Side-chain substitutions in a helical minibinder designed against Csm2

A small alanine, set in a helix among bulkier tyrosine, lysine and leucine side chains, marks the site studied here on the CRISPR system Cms protein Csm2 from Thomasclavelia. The sequence used may be a single domain of that protein.

Target sequence: MDYNKKENYVKFPKINQPLHFEYVNYAELYLPGKLAYQYAKKFENIPNHQIRKILDTVKIALKQSDKDFENAKKQMFMLVAMSAYNAGRMPKKLKVLYYFLSNTINEQSIKSKKDIEAFDQFFTSVVAYHKLFDRNQDRGKFLC

Starting binder, 64 residues: NEEREEEQRIAIRILREIMRKMEEVEEALAAAGGGGDSEELRKLKKKYAKQFIEVFEILLRLLQ

Computed backbone of the complex, before any changes:
């Protein structure tokens, strides 16, 4: 299938193992031009506050995970459901977040607190790169 | 928390500058074609990569 012909041709790998086993090659995740950078580029047309809102939800789930992992896991799954709802309302902008979240967060990827930690760490880097790219969208700051 | 936001802006400005410098080094390496000053350019690239990681970790902490 030629992904260049699909309307929202954004492909995120379906993760079928706990995230803390998936997110192990830090050089391929965090360095400039690598995975977190690439995902932030895919999200560059989404306002930073929408991306940050996802991260804030993950941090709440992580804090709950010591005392009630099942509730923390439920919070992570609710994040996917909310992203589907938001994508239905603004598909051109927000489907890319839904595709990322639905392929990354599932029963196989969130097995323990360590998996929520891995997601939090990785997605914090996505938010950081997203903020770095925001300069390219600042009209008054960028050009003379 | 306005102090934290200001620190984020400073870190972002520094990171953008380092990324620009790293891109310049990559362009110089491509132009050198493995000749002459490639060793000095590789050392400079490693220096900037280390600086990037140090400041990026600061930004990550500020986003906590």
């Amino acid at each position: 299938m030629d992904y260049n012909k699909k309307e929202n041709y954004v492909k995120f790998p379906k993760i079928n193992q706990p995230l803390h086993f998936e997110y192990v090659n830090y050089a391929e995740l965090y360095l400039p031009g690598k995975l977190a950078y690439q995902y932030a580029k895919k999200f560059e047309n989404i306002p930073n506050h929408q991306i940050r809102k996802i991260l804030d939800t993950v941090k709440i789930a992580l804090k709950q995970s010591d005392k009630d992992f099942e509730n923390a896991k439920k919070q992570m799954f609710m994040l996917v459901a909310m992203s589907a709802y938001n994508a239905g309302r603004m598909p051109k902008k927000l489907k890319v977040l839904y595709y990322f979240l639905s392929n990354t967060i599932n029963e196989q990827s969130i097995k323990s607190k360590k998996d929520i930690e891995a997601f939090d760490q990785f997605f914090t880097s996505v938010v950081a790169y997203h903020k770095l790219f925001d300069r390219n969208q600042d009209r008054g700051k960028f050009l003379c | 928390n306005e102090e934290r936001e200001e620190e984020q802006r400073i870190a972002i400005r520094i990171l953008r500058e380092i990324m620009r410098k790293m891109e310049e080094v990559e362009e110089a390496l491509a132009a050198a074609g493995g000749g002459g000053d490639s060793e000095e350019l590789r050392k400079l690239k490693k220096k900037y990569a280390k600086q990037f990681i140090e400041v990026f970790e600061i930004l990550l902490r500020l986003l906590q």

All structures and all gains or losses in binding are computed, and none has been checked by experiment.

That alanine is target Ala128. The binder's second helix lies over it, along a surface running from target Leu31 and Pro32 to Arg52 and Lys59, while its first helix meets target Tyr37, Lys131 and Leu132. Each mutant is made from the running best, initially the starting binder, and is compared with it. Substitutions always refer to the binder.

The first mutant is F56I/L63A. Binder Phe56 rests against target Ser125, Ala128 and Tyr129, while binder Leu63 contacts target Thr124, Val127, Ala128 and Lys131 and hydrogen-bonds through its backbone to target Arg52. The mutant is predicted to bind far worse. It cannot be placed reliably, so its contacts are unknown, but both new side chains are smaller and probably bury less nonpolar surface.

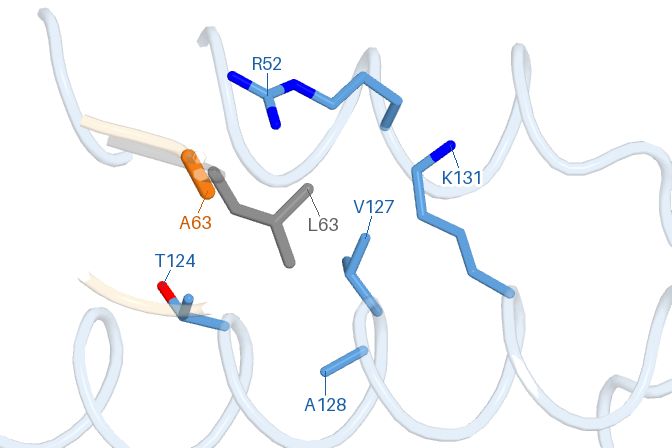
L63A, laid onto the earlier design's pose, with the old side chain gray, the new one orange, and target Arg52, Thr124, Val127, Ala128 and Lys131 blue. Dashes in these pictures mark polar contacts in a single prediction; the text goes by what most predictions agree on, which may be fewer bonds.

F56I/L63K alters the same binder residues beside target Ala128, this time with lysine at position 63. It underperforms severely in silico, again without a dependable bound structure. Lysine could bring positive charge close to target Arg52 and Lys131, although the shared F56I might account for both results.

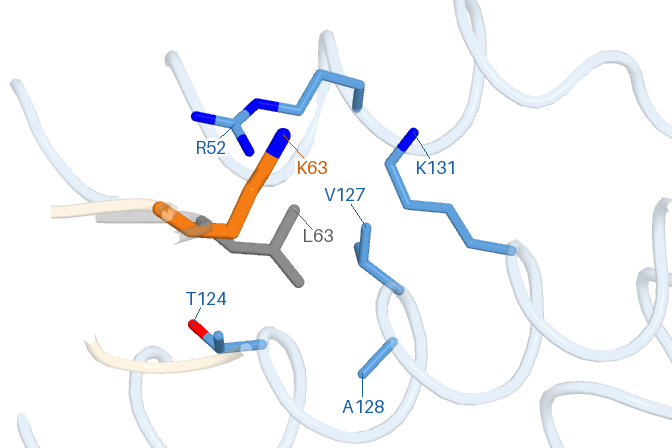
L63K, laid onto the earlier design's pose, near target Arg52, Val127 and Lys131.

In F52W/Q64Y, the binder exchanges a phenylalanine touching target Pro32 and Tyr129 and a terminal glutamine hydrogen-bonded to target Lys59. Binding is much less likely, by the model, and the docking is uncertain. Tryptophan may be too bulky for this spot, but its effect cannot be separated from the tyrosine's.

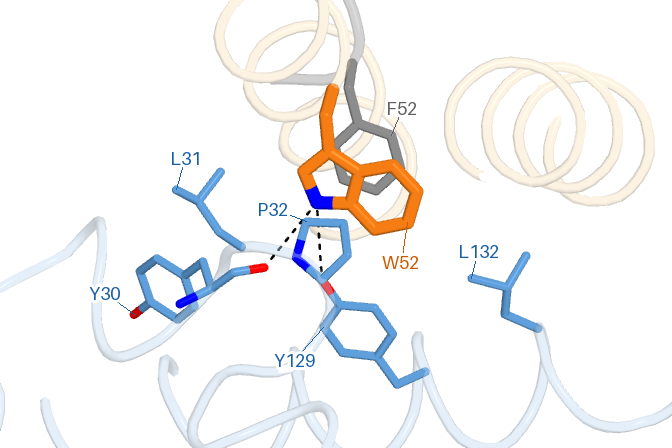
F52W beside target Leu31, Pro32 and Tyr129.

R16W/Q64W replaces that glutamine along with binder Arg16, which hydrogen-bonds to the backbone of target Lys131 and Leu132 and lies against the like-charged target Arg135. The pair is predicted to be very harmful. No clear arrangement emerges; plausibly, a rigid indole cannot reproduce the hydrogen bonds of a flexible arginine.

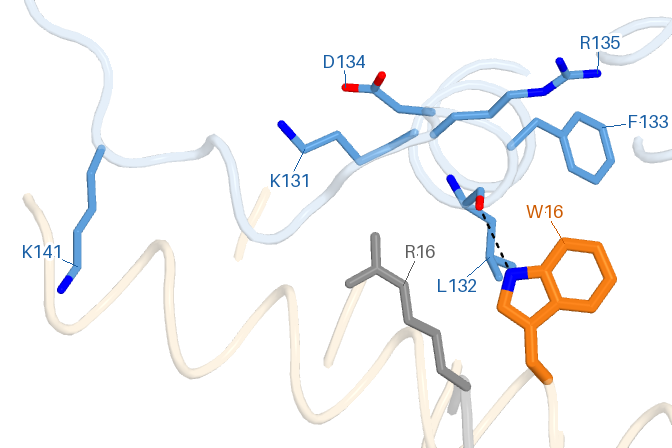
R16W beside target Lys131, Leu132 and Arg135.

A49E/E57R changes binder Ala49 and Glu57, second-helix residues with no lasting target contact. The modelled interface improves, and this mutant becomes the running best. Binder Glu49 now leans on target Leu31, binder Arg57 grazes target Tyr26, and binder Arg16 gains a salt bridge to target Asp138. Glutamate's methylene groups may extend the packed edge of the interface, though neither substitution is tested alone.

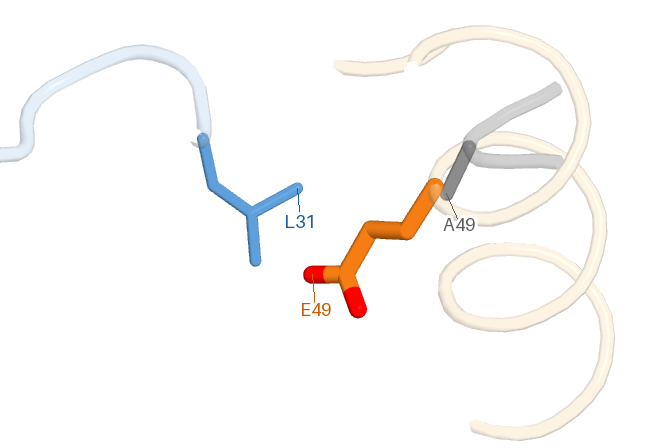
A49E next to target Leu31.

R16P/L63F replaces the salt-bridging arginine and the leucine that covers target Thr124, Val127, Ala128 and Lys131. Predicted binding is far worse. Binder Pro16 retains only contact with target Leu132. Binder Phe63 reaches target Arg52 and bonds through its backbone to target Lys59, which loses its bond to binder Gln64. Proline cannot supply arginine's polar interactions and may also distort the helix.

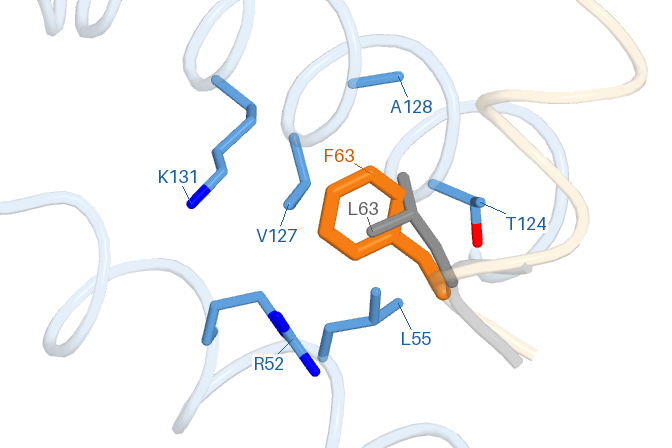
L63F among target Arg52, Val127, Ala128 and Lys131.

Next comes F52N/L60F, where binder Phe52 meets target Pro32 and Tyr129 and binder Leu60 meets target Thr124 and Ser125. The mutant underperforms badly in silico and has no trustworthy placement. Small, polar asparagine probably suits the target's rings poorly, and phenylalanine at 60 may crowd the target helix.

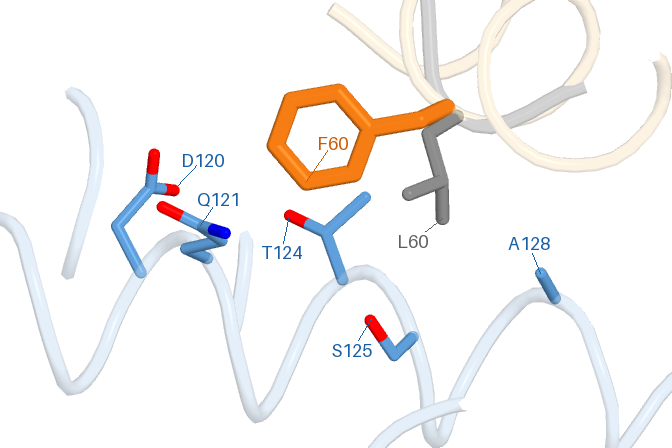
L60F facing target Gln121, Thr124 and Ser125.

R9T/F52K alters binder Arg9, which only brushes target Gln137, and the same Phe52. The model makes this mutant much less likely to bind and leaves its position unresolved. Putting a charge where a ring was packed seems the likelier cause, although threonine is also a poorer helix former than arginine.

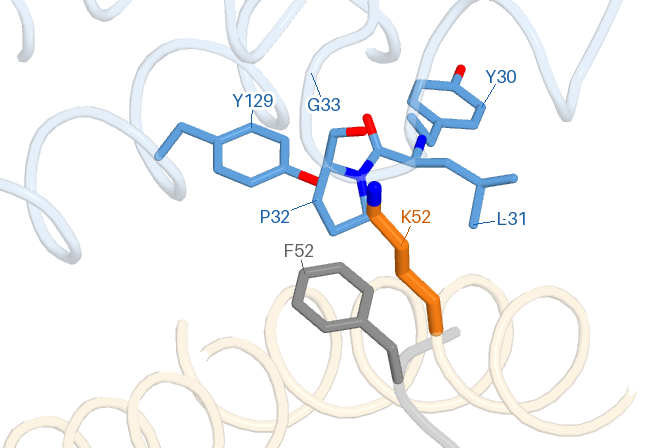
F52K, laid onto the earlier design's pose, near target Leu31, Pro32 and Tyr129.

F56V/R57M replaces binder Phe56, now seated among target Tyr30, Ser125, Ala128 and Tyr129, and binder Arg57, at the fringe of target Tyr26. The change is predicted to be highly harmful. New contacts cannot be assigned, but valine is presumably too short to span the surface that the ring covers.

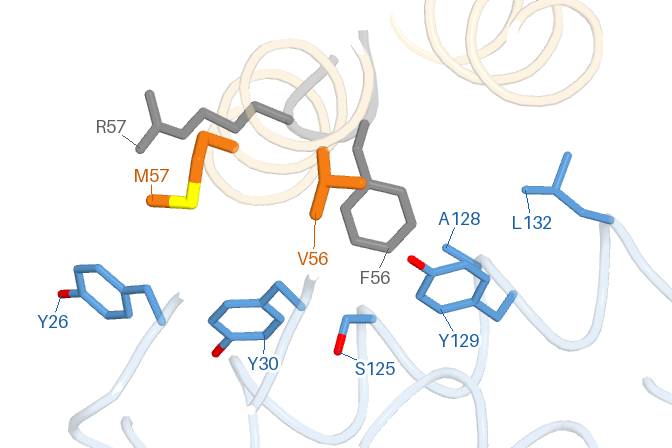
F56V/R57M with target Tyr26, Tyr30, Ala128 and Tyr129.

Q51E/Q64S involves binder Gln51, which has no stable partner on the target, and binder Gln64, bonded to target Lys59. This mutant is predicted to bind better, and both substitutions are carried forward. Binder Glu51 remains out of contact and binder Ser64 only skims the lysine, so the contacts do not explain the gain. Added negative charge might suit this lysine- and arginine-bearing site from a distance.

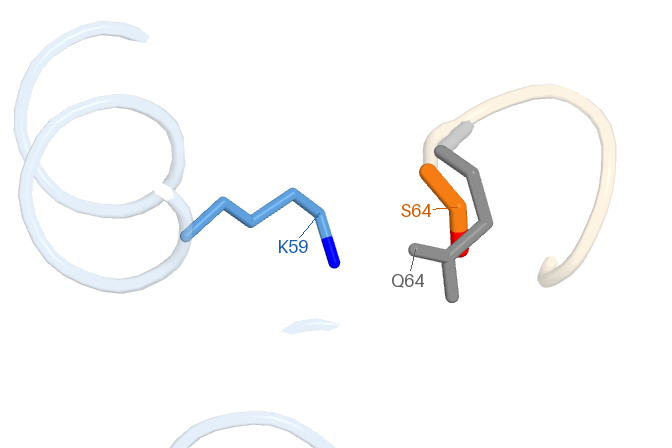
Q64S next to target Lys59.

E23K/Y48L changes binder Glu23 in the first helix and Tyr48 in the second, neither in regular contact with the target. It outperforms the running best in silico and takes its place. The new residues also stay clear of the target, so any benefit is presumably indirect, perhaps through the binder's own fold.

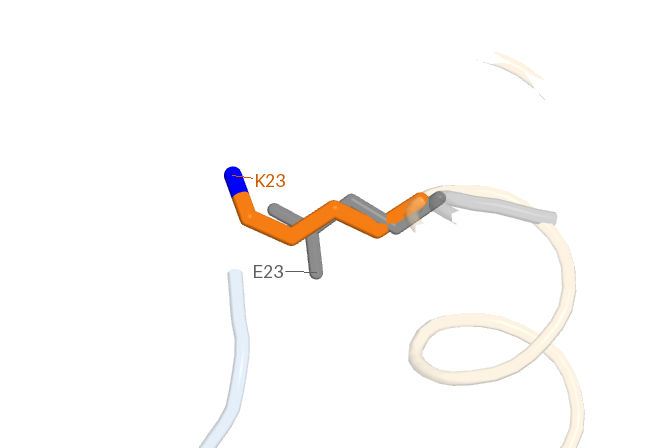
E23K, with no target residue near enough to draw.

F52M/L63F revisits binder Phe52, against target Pro32 and Tyr129, and binder Leu63, over target Val127, Ala128 and their neighbours. Binding becomes far less likely, by the model, and no reliable complex is obtained. Methionine keeps the hydrophobicity but lacks the flat ring; L63F, also present in an earlier unfavorable mutant, could equally be responsible.

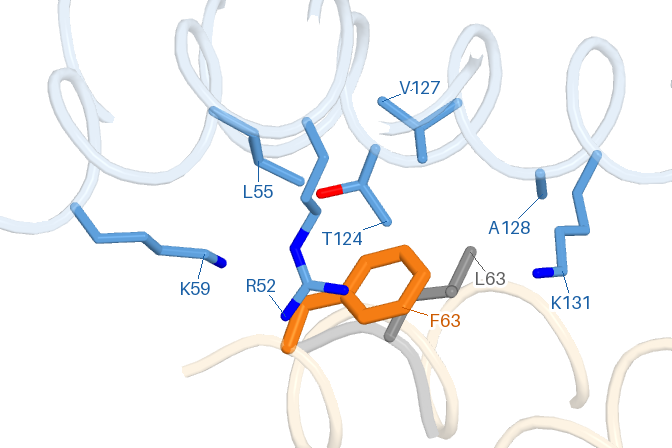
L63F near target Arg52, Lys59, Val127 and Ala128.

I18L/L59F alters binder Ile18, which has no persistent target contact, and binder Leu59, which touches target Ala128. The pair is predicted to be harmless but of no clear benefit, and it is not retained. Binder Phe59 extends to target Lys131 and Leu132, binder Met19 reaches target Tyr129, and binder Arg16 comes against target Arg135. Repulsion between the arginines may offset the extra packing.

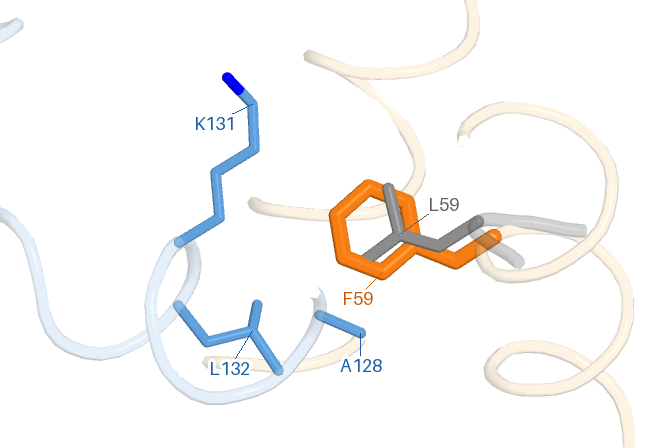
L59F against target Ala128, Lys131 and Leu132.

I53V/F56L replaces binder Ile53, next to target Leu31, and Phe56, whose target partners include Tyr30, Ala128 and Tyr129. The modelled interface deteriorates sharply. Both new side chains make only glancing contact with those residues. Together with the isoleucine and valine mutants, this suggests that smaller aliphatic groups cannot fill position 56, although each comes with a second substitution.

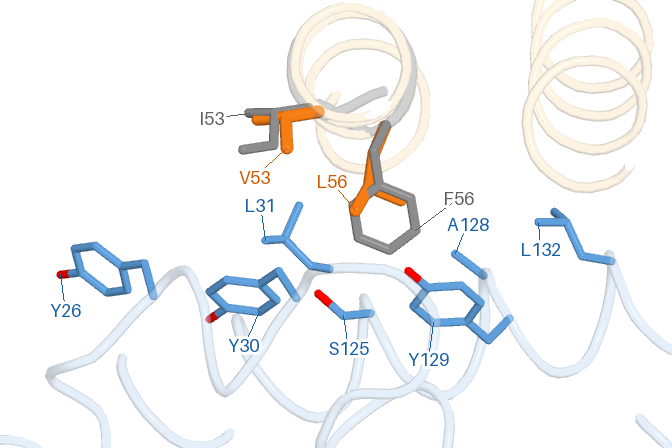
I53V/F56L with target Tyr30, Leu31, Ala128 and Tyr129.

R20Y/L60M changes binder Arg20, which has no steady partner across the interface, and binder Leu60, which lies on target Thr124 and Ser125. The substitutions are predicted to be helpful and enter the running best. Binder Tyr20 stays out of contact, while Met60 keeps leucine's partners and adds target Tyr30. Binder Phe52 also gains target Leu31, and binder Ile53 gains target Tyr30. Long, flexible methionine may let the helix settle more closely than leucine or phenylalanine does, but a contribution from R20Y is not excluded.

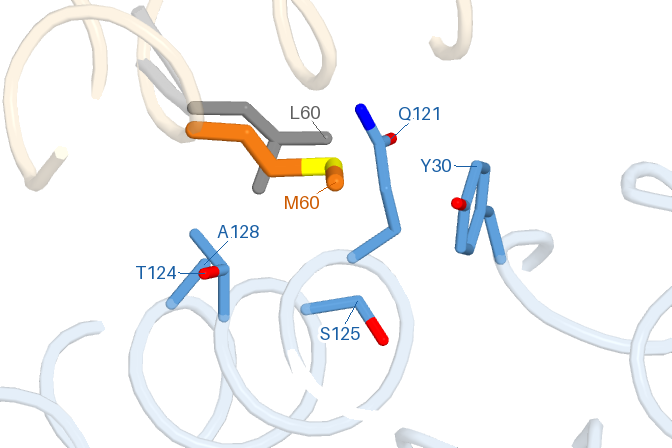
L60M near target Tyr30, Thr124 and Ser125.

M19D/M22Y alters the first helix, where binder Met19 now contacts target Pro32, Tyr37 and Tyr129 and binder Met22 shares target Pro32. The mutant is predicted to bind much worse. Binder Asp19 touches target Leu143 instead, binder Tyr22 has no stable contact, and the second helix loses packing around target Tyr30 and Leu31. A carboxylate is probably costly to bury in this largely nonpolar patch.

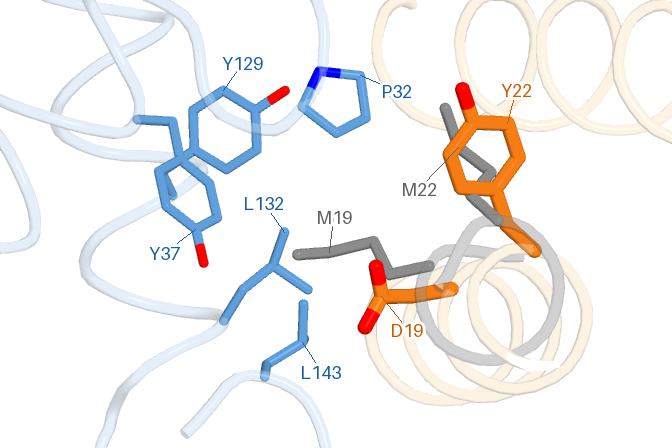
M19D/M22Y with target Pro32, Tyr37, Tyr129 and Leu143.

E49F/S64L replaces binder Glu49, against target Leu31, and binder Ser64, which in the running best hydrogen-bonds to target Lys59. The modelled interface deteriorates greatly. Binder Phe49 merely grazes target Pro32, and binder Leu64 scarcely reaches the lysine. Although binder Leu63 regains target Thr124, packing is lost around target Tyr30, Leu31 and Pro32. Extra hydrophobicity at these edges apparently fails to replace a specific fit.

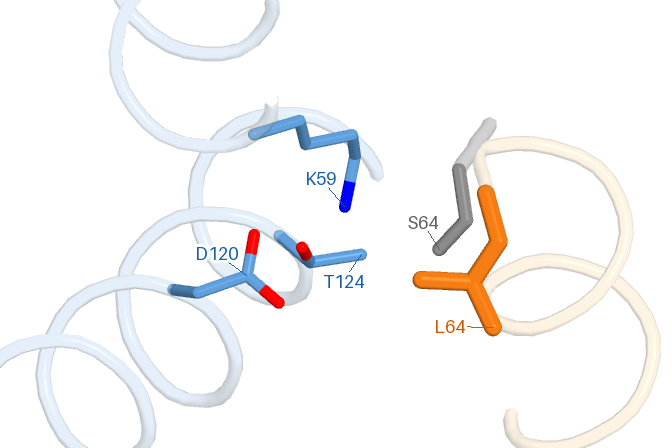
S64L near target Lys59, Asp120 and Thr124.

R16F/S64F changes the same serine together with binder Arg16, bonded to the backbone of target Leu132 and paired with target Asp138. It underperforms by a wide margin in silico. Binder Phe16 lies against target Leu132 and Asn136, and binder Phe64 against target Leu55, Lys59 and Thr124. Elsewhere, binder Gln8 gains a hydrogen bond to target Lys131, but binder Met19 and Met60 lose target Tyr37 and Tyr30, respectively. The new packing seems not to repay the lost polar interactions.

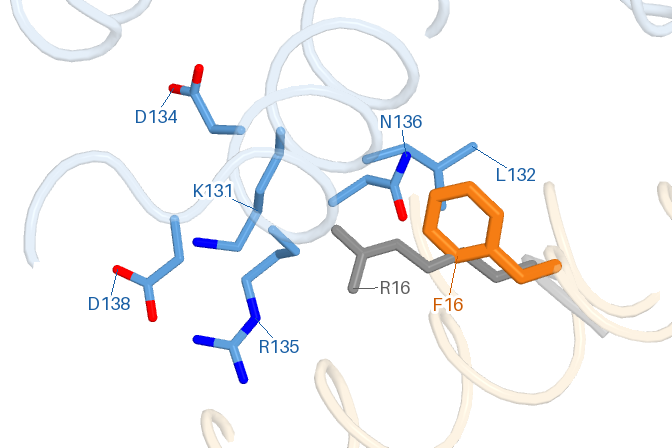
R16F beside target Leu132, Asn136 and Asp138.

M22Y/F52I replaces binder Met22, on target Pro32, and binder Phe52, among target Leu31, Pro32 and Tyr129. The pair is predicted to be strongly harmful, and the bound geometry is uncertain. Branched isoleucine may fit no better than the other replacements at 52, though M22Y has also appeared in an unfavorable mutant.

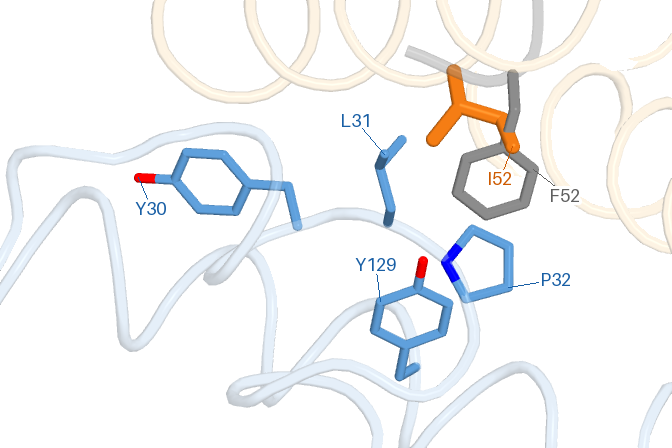
F52I among target Tyr30, Leu31, Pro32 and Tyr129.

The best design overall carries R20Y/E23K/Y48L/A49E/Q51E/E57R/L60M/Q64S. It is predicted to bind far better than the starting binder, and its interface is modelled with confidence.

Final sequence: NEEREEEQRIAIRILREIMYKMKEVEEALAAAGGGGDSEELRKLKKKLEKEFIEVFRILMRLLS

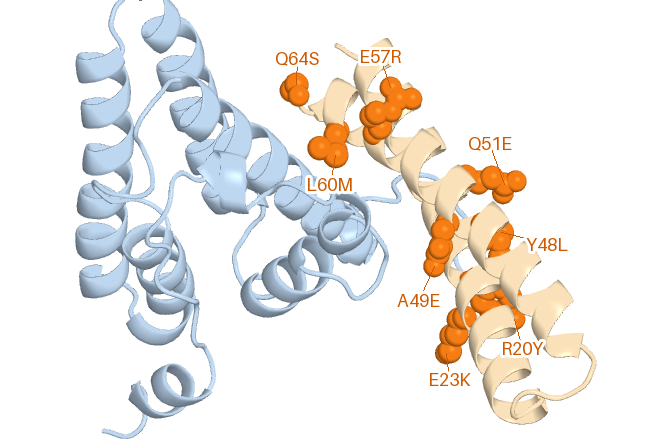
The final complex, with the target pale blue, the binder pale orange, and side chains that differ from the start as orange spheres.

The predictions favor a hydrophobic binder face with polar anchors at its edges, though paired substitutions leave each position's role an inference. At the centre, they favor phenylalanine at binder position 52, against target Leu31, Pro32 and Tyr129, and at 56, against target Tyr30, Ser125, Ala128 and Tyr129. Around these rings, the preferred binder has leucine at 63, flexible methionines at 19, 22 and 60, and aliphatic residues at 12, 15 and 53, of which 12 and 15 are untested. Position 59 appears to accept leucine or phenylalanine.

At the edges, the predictions favor binder Arg16 for target Asp138 and the nearby backbone, binder Glu49 beside target Leu31, and a small polar residue at binder position 64 near target Lys59. They argue against replacing either central phenylalanine, putting charge into the hydrophobic face, or trading the polar anchors for bulky nonpolar side chains, even where these make new contacts.